# Substitutions in a minibinder against Aquifex aeolicus aq_2172

The site on aq_2172, an uncharacterized protein from Aquifex aeolicus, posed a mixed chemical problem. A binder had to satisfy the backbone hydrogen bonds of an extended strand and cover nonpolar side chains interspersed with charged ones, both there and on an adjoining helix.

Target sequence: SENYVRSLEKLKEEITVRSELKGVEIQLYGEKGLEWRIQGKTLTYADNQVVINEPVIRTQDYTITSEKLYMNKKTRKGRLEGNVEIRGPNLYLRTTNAYIDLVKNISWGYNELILRKDTNVIKGRGFKIFFKPFKVQINEVESIHTTS

Starting 77-residue minibinder: MIDFFFKRLVVEATYGDKIAILRVPMDITMSEFKETLRKELERVTDSPEEQRAMGEIFLEAVRDVFKDFPSLSFKPE

The two are predicted to dock like this:
Amino acid sequence: SENYVRSLEKLKEEITVRSELKGVEIQLYGEKGLEWRIQGKTLTYADNQVVINEPVIRTQDYTITSEKLYMNKKTRKGRLEGNVEIRGPNLYLRTTNAYIDLVKNISWGYNELILRKDTNVIKGRGFKIFFKPFKVQINEVESIHTTS
Amino acid sequence: MIDFFFKRLVVEATYGDKIAILRVPMDITMSEFKETLRKELERVTDSPEEQRAMGEIFLEAVRDVFKDFPSLSFKPE
């Protein structure tokens, strides 16, 4: 019966615990100083994986937002999930999922996207963005519309 | 190099239908943490054995966070 006296260790086995960090800021430094700043509402951590809710990821000229960021703490590679937006000078990209490598300074994805660059609105599937120096590639262009 | 900064740590421990939650600002002492923890555990359960078990689990969880994020520590006494 569960009514038998239990050792402290047996009682602890019946307890589950979780932790969450709030008001998150992460600063990533490279050879030339601060390269990336990540802000988030909350962070959880397990097995070298951090999960950040409502991340805002910044470099000099570009801001990346999503609903979640899953990032490996050691490799600094991650996955952006949910309403992914990348903004910069005369550039706006939106997609549902993306990947990011904060060491190589690249982001990429395989899903449908909308890209506004200068006066062009491009719909496509799949992309790759380099942040140093900046370059954007679209794998499959589905349409291009020029706004007035 | 990677630096982590946080405003608060939230720890939740569950035993059956009993849930203890601490919201720990990053600017408290160990003494302040332990007092807050004691009060929450007393609110959640009347069992001294459950209070002790949950308290040890809370302290282990906080220690694990400090191990994973070494720049974090309680405020000195």

All structures were modeled, and every verdict on binding was a prediction from the modeled interface, not a measurement.

In the starting design, the binder's first strand paired with the target backbone between Thr16 and Tyr29, while its second helix lay against the target helix. Each candidate was built from and compared with the reference, the best design up to that point. Substitutions always refer to the binder.

## p.Lys7Ala/p.Ile57Ala

The candidate p.Lys7Ala/p.Ile57Ala scored far below the starting design and was dropped. Binder Ile57 had rested against target Lys12, Ile15 and Val17, whereas alanine only grazed the last two, and the salt bridge from binder Glu60 to target Lys12 disappeared. Binder Ala7 kept its backbone hydrogen bonds but no longer lay against target Gly23. Either truncation could have contributed by leaving target surface uncovered.

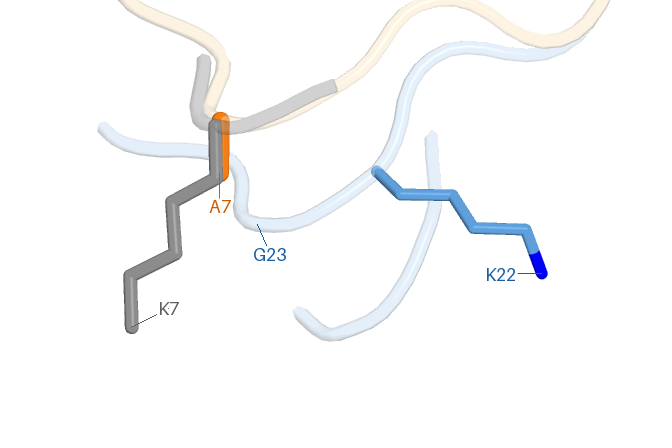
Close-up of p.Lys7Ala with target Lys22 and Gly23, showing the old side chain in gray, the new one in orange and target residues in blue. Here and below, any dashes link polar atoms that lie close in one sampled model; the text counts only contacts that most of the models share.

## p.Ile2Met/p.Arg52Glu/p.Ile57Ser/p.Phe58Ile

Combining p.Ile2Met/p.Arg52Glu/p.Ile57Ser/p.Phe58Ile gave a slight predicted gain and became the reference. The longer, flexible Met2 retained target Ile26 and Leu28 and also reached Lys73 and Arg76, whose aliphatic stems can accommodate a nonpolar neighbor. Binder Glu52 kept contact with target Leu8 and added a hydrogen bond to Tyr4. Binder Ser57 gave up the close fit of isoleucine, and Ile58 made only marginal contact. No single substitution could be credited, but a large residue at position 57 was evidently dispensable in this combination.

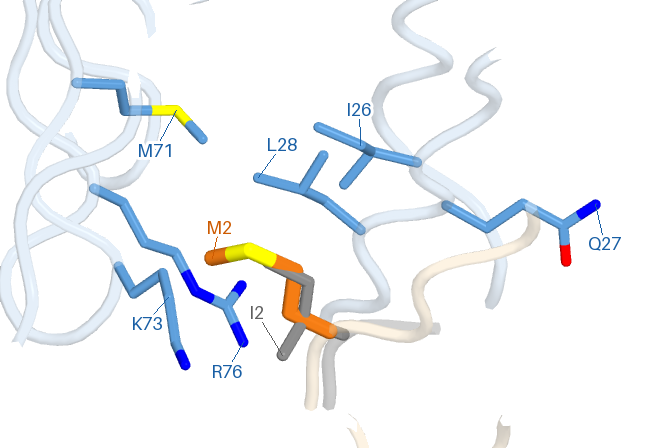
The p.Ile2Met substitution among target Ile26, Leu28, Lys73 and Arg76.

## p.Phe5Tyr

The substitution p.Phe5Tyr was predicted to be harmless but no better, so the reference stood. Tyrosine preserved the backbone hydrogen bond to target Glu25 and the contact with Gln27, while losing side-chain contact with Glu25. Its added hydroxyl found no steady partner on the target.

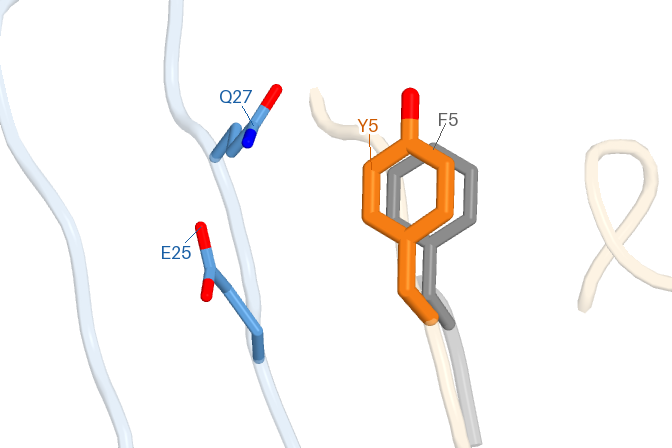
The p.Phe5Tyr substitution beside target Glu25 and Gln27.

## p.Asp3Ile/p.Glu12Arg

With p.Asp3Ile/p.Glu12Arg, predicted affinity was essentially unchanged, and the pair was not retained. Binder Ile3 gained a nonpolar contact with target Tyr29. Binder Arg12 kept its backbone pairing with target Arg18, but the charge reversal removed their salt bridge. The two effects may have canceled.

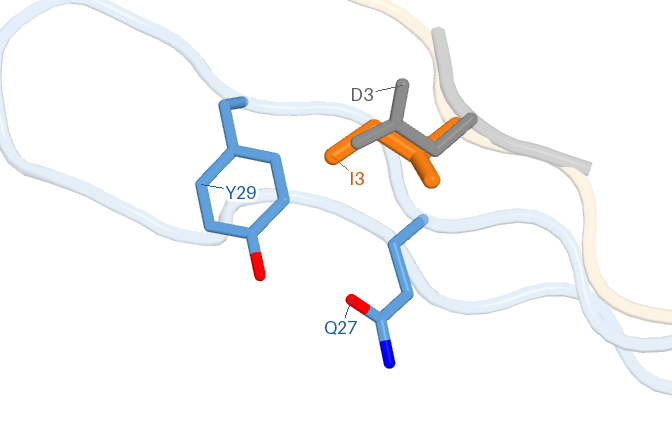
The p.Asp3Ile substitution beside target Gln27 and Tyr29.

## p.Ile2 side chain: p.Met2Ile/p.Phe4Val/p.Phe5Lys/p.Lys7Ala

A large predicted loss followed p.Met2Ile/p.Phe4Val/p.Phe5Lys/p.Lys7Ala, which was discarded. Binder Phe4 had spanned target Ile26, Leu43 and Lys73, but valine merely brushed Glu25 and Ile26. On the binder, Ile2 and Lys5 made fewer contacts than their predecessors, and the unchanged Phe6 lost its nonpolar partners. Binder position 7 also lost its backbone hydrogen bonds to target Lys22 and Gly23, suggesting that this stretch of strand had loosened.

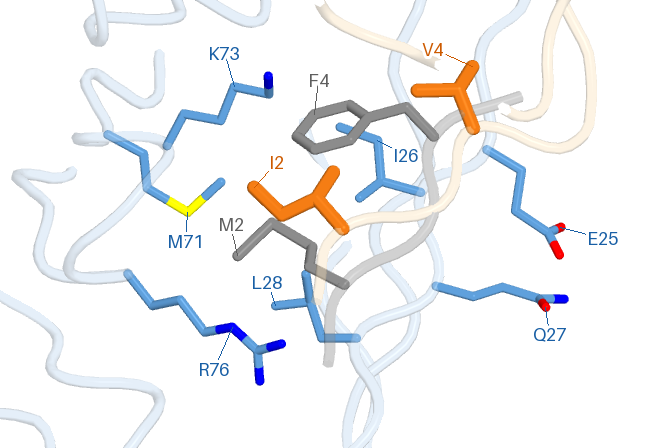
The p.Met2Ile/p.Phe4Val substitutions near target Glu25, Ile26, Leu28, Lys73 and Arg76.

## p.Phe6Tyr/p.Ala13Gln/p.Glu49Tyr/p.Ala53Trp

The candidate p.Phe6Tyr/p.Ala13Gln/p.Glu49Tyr/p.Ala53Trp greatly underperformed the reference in silico and was set aside. Previously, binder Phe6 had contacted target Leu21, Val24 and Leu43, and binder Ala53 had sat against target Leu8 and Leu11. All four replacements were larger, so crowding was plausible. However, the model could not place this binder reliably, leaving no new contacts to explain the result.

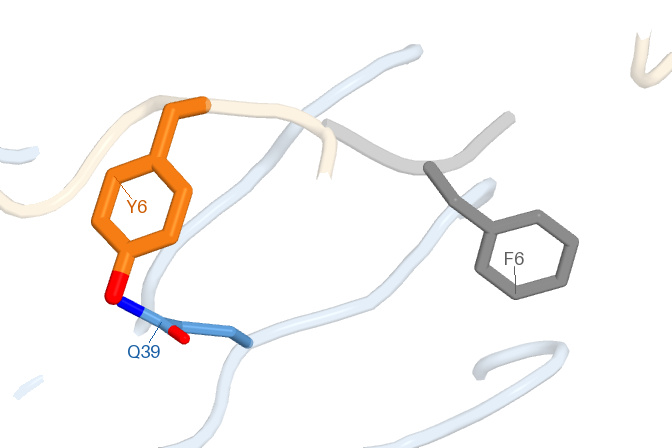
The p.Phe6Tyr substitution near target Gln39, with the old binder superimposed on the new pose.

## p.Phe4Val/p.Glu12Tyr

Predicted affinity decreased with p.Phe4Val/p.Glu12Tyr, and the reference was kept. Valine still touched target Ile26 but fell short of Leu43 and Lys73. Binder Tyr12 exchanged the salt bridge to target Arg18 for contact along that side chain and a hydrogen bond to target Glu20. These additions apparently did not offset the lost ring and charge pair.

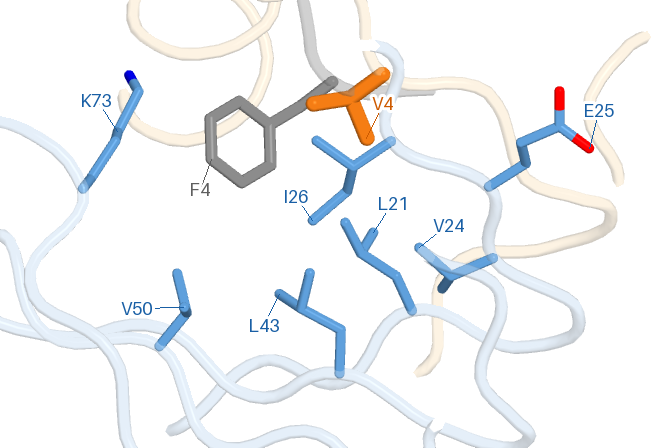
The p.Phe4Val substitution among target Leu21, Val24, Ile26, Leu43 and Lys73.

## p.Met1Asp/p.Phe4Asp

The pair p.Met1Asp/p.Phe4Asp was predicted to be very harmful and was not adopted. Binder Asp1 still paired with and touched target Tyr29, although its backbone hydrogen bond to Arg76 was gone. Binder Asp4 formed a salt bridge with target Lys73 but abandoned Ile26 and Leu43. A carboxylate is costly to strip of water, and one charge pair probably could not replace the nonpolar cover of phenylalanine.

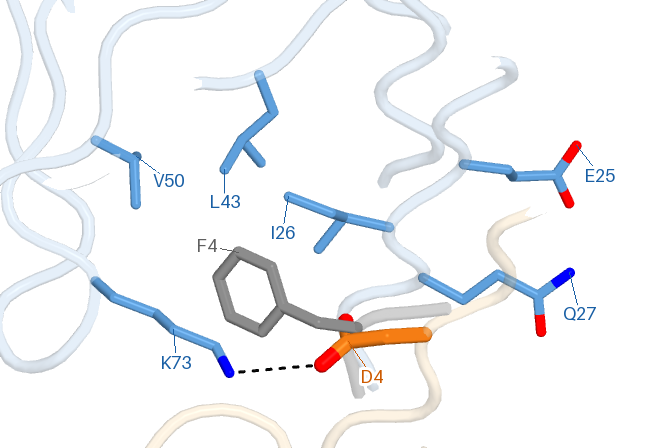
The p.Phe4Asp substitution near target Ile26, Leu43, Val50 and Lys73.

## p.Asp3Ile

On its own, p.Asp3Ile scored slightly above the reference and replaced it. Isoleucine kept the backbone hydrogen bond to target Gln27 and settled against the Tyr29 ring, a surface likely better suited to a hydrocarbon than to aspartate. Comparison with the neutral p.Asp3Ile/p.Glu12Arg implied that the charge reversal at binder position 12 had carried a small cost.

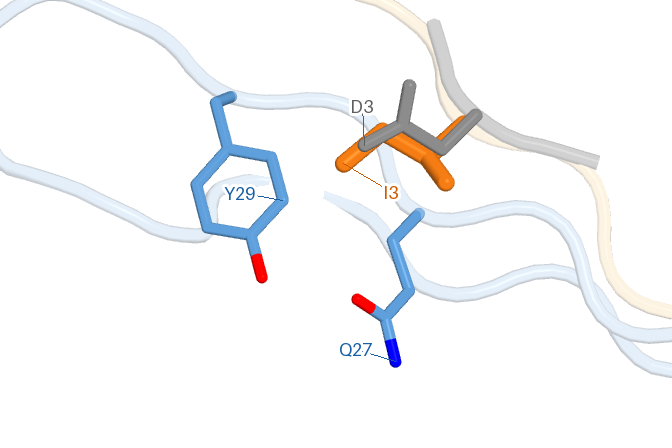
Close-up of p.Asp3Ile with target Gln27 and Tyr29.

## p.Val11Leu

The candidate p.Val11Leu scored level with the new reference and was not kept. Like valine, leucine only skimmed target Val17, Arg18 and Ser19, so the extra carbon added no firm contact.

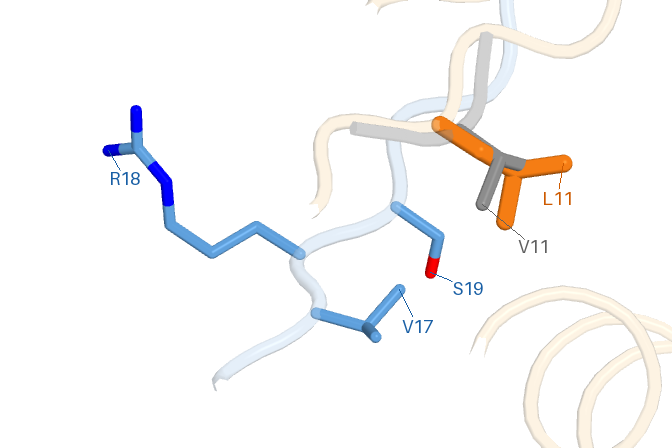
The p.Val11Leu substitution opposite target Val17, Arg18 and Ser19.

## p.Ile3Tyr/p.Phe5Trp/p.Phe6Val/p.Ala53Trp

The combination p.Ile3Tyr/p.Phe5Trp/p.Phe6Val/p.Ala53Trp underperformed in silico, leaving the reference in place. The larger rings at binder positions 3 and 5 found no new partners, and Val6 retained only target Leu21. Binder Trp53 touched target Leu11 but no longer Leu8, while binder Glu49 and Glu52 lost interactions with target Tyr4. Tryptophan may have disturbed the fit between the helices, although its effect was not isolated.

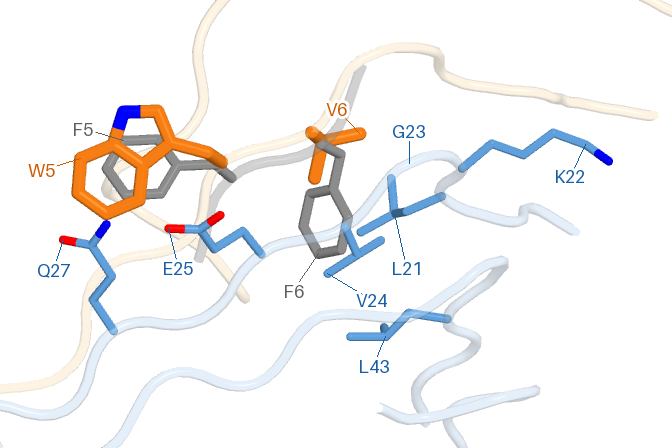
The p.Phe5Trp/p.Phe6Val substitutions near target Leu21, Val24, Glu25, Gln27 and Leu43.

## p.Ile3Tyr/p.Phe4Leu/p.Phe6Leu/p.Tyr15Lys

Introducing p.Ile3Tyr/p.Phe4Leu/p.Phe6Leu/p.Tyr15Lys produced a predicted loss, and the candidate was dropped. Binder Tyr3 matched the contacts of isoleucine, and Lys15 added a salt bridge to target Glu14. However, binder Leu4 made only glancing contacts where phenylalanine had fitted closely, and Leu6 no longer reached target Leu43. As with valine, nonpolar character alone seemed insufficient at position 4.

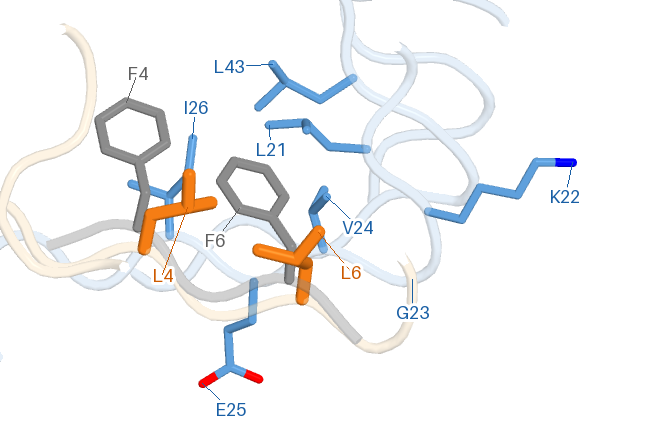
The p.Phe4Leu/p.Phe6Leu substitutions near target Leu21, Val24, Ile26 and Leu43.

## p.Phe5Lys/p.Phe6Ala

The candidate p.Phe5Lys/p.Phe6Ala outperformed the reference in silico and was carried forward. Binder Lys5 kept only the backbone hydrogen bond to target Glu25, with no steady salt bridge, and Ala6 kept only target Leu21. These reduced contacts did not explain the gain. Elsewhere, binder Phe69 gained contacts with target Leu43 and Lys73, so removing the ring at position 6 may have let the binder loop settle closer. Similar Phe69 contacts had appeared in a losing candidate containing p.Phe6Val, however, so this was at most a partial explanation.

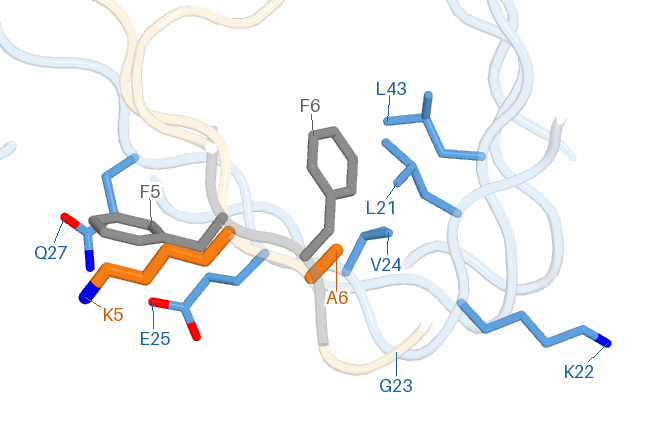
The p.Phe5Lys/p.Phe6Ala substitutions near target Leu21, Val24, Glu25, Gln27 and Leu43.

## p.Lys5His/p.Glu56Met

Neither a predicted gain nor a loss came from p.Lys5His/p.Glu56Met, and the reference remained. Histidine preserved the backbone pairing with target Glu25, consistent with a tolerant position. Binder Met56 replaced a salt bridge to target Lys12 with nonpolar contact to the same residue, possibly an even exchange.

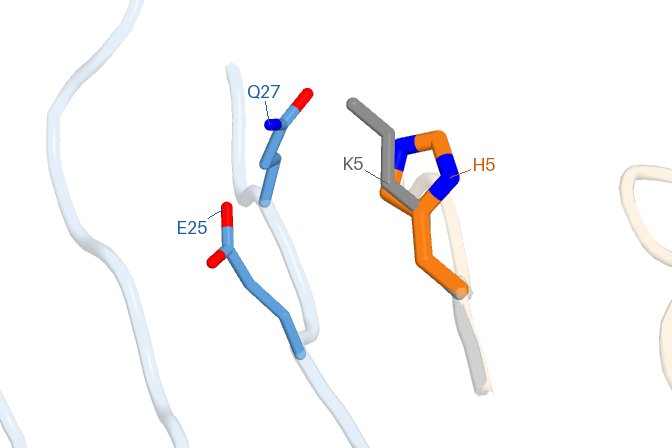
The p.Lys5His substitution beside target Glu25 and Gln27.

## p.Leu9His

The single substitution p.Leu9His was predicted to be harmful and was rejected. Histidine still contacted target Leu21, but its polar ring was probably a poorer match than leucine for that aliphatic side chain. More distant contacts also lapsed, including those of binder Met2 with target Arg76 and binder Phe4 with target Lys73.

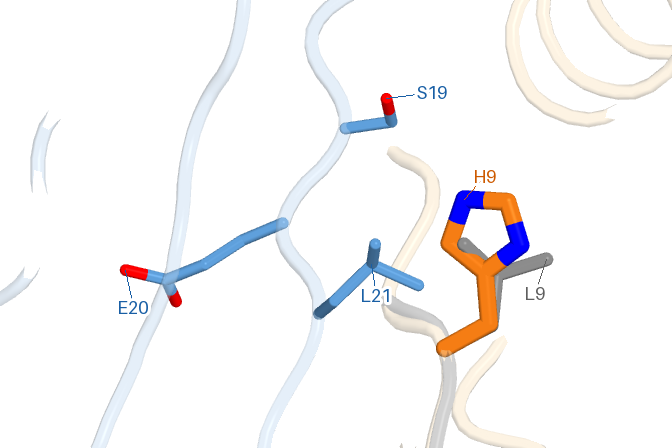
The p.Leu9His substitution opposite target Ser19, Glu20 and Leu21.

## p.Met2Ser/p.Ile3Val/p.Val11Asn/p.Phe69Asp

Predicted affinity held steady with p.Met2Ser/p.Ile3Val/p.Val11Asn/p.Phe69Asp, so the reference was retained. Binder Ser2 and Asp69 surrendered broad nonpolar contacts. In return, Asp69 formed a hydrogen bond to target Tyr45 and a salt bridge to target Lys73. Binder Asn11 hydrogen-bonded to target Ser19, and binder Val3 lay against target Gln27 and Tyr29. Well-placed polar groups may have compensated for the lost cover.

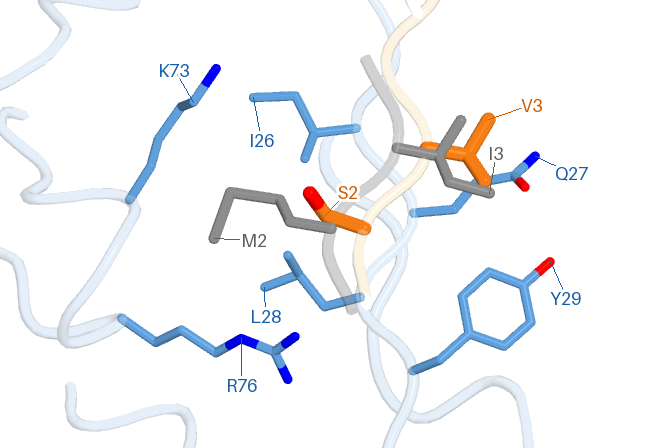
The p.Met2Ser/p.Ile3Val substitutions near target Gln27, Leu28, Tyr29 and Arg76.

## The best design and what the predictions favored

The best design carried p.Ile2Met/p.Asp3Ile/p.Phe5Lys/p.Phe6Ala/p.Arg52Glu/p.Ile57Ser/p.Phe58Ile. It scored far above the starting design in silico, with a confidently modeled interface.

Final sequence: MMIFKAKRLVVEATYGDKIAILRVPMDITMSEFKETLRKELERVTDSPEEQEAMGESILEAVRDVFKDFPSLSFKPE

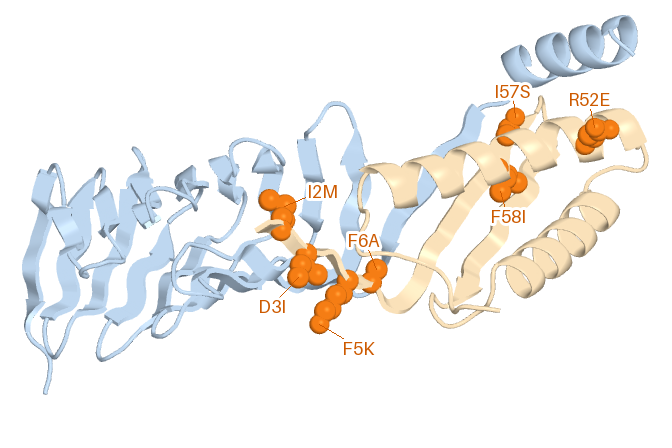
The whole final complex, with the target in pale blue, the binder in pale orange and side chains that differ from the start as orange spheres.

The predictions favored a binder strand paired with the target backbone from Thr16 to Tyr29, supported by a few well-fitted nonpolar side chains. Binder Phe4 covered target Ile26, Leu43 and Lys73, and every candidate that replaced it scored lower, though always with other substitutions present. Binder position 9 preferred leucine to histidine against target Leu21, and position 3 slightly preferred isoleucine to aspartate against target Tyr29. An acidic residue at binder position 12 appeared modestly helpful opposite target Arg18.

Along the target helix, the favored design placed binder Tyr15 and the small Ala53 against target Leu11, with binder glutamates engaging target Tyr4, Ser7 and Lys12. Binder positions 5 and 11 tolerated varied side chains, positions 6 and 57 could be small, and positions 2 and 69 accepted polar residues in a combination that made new polar contacts.

The predictions argued against shrinking or charging binder Phe4 and against histidine at position 9. Tryptophan at position 53 and alanine at position 7 also warranted caution, although both appeared only in losing combinations and neither was tested alone.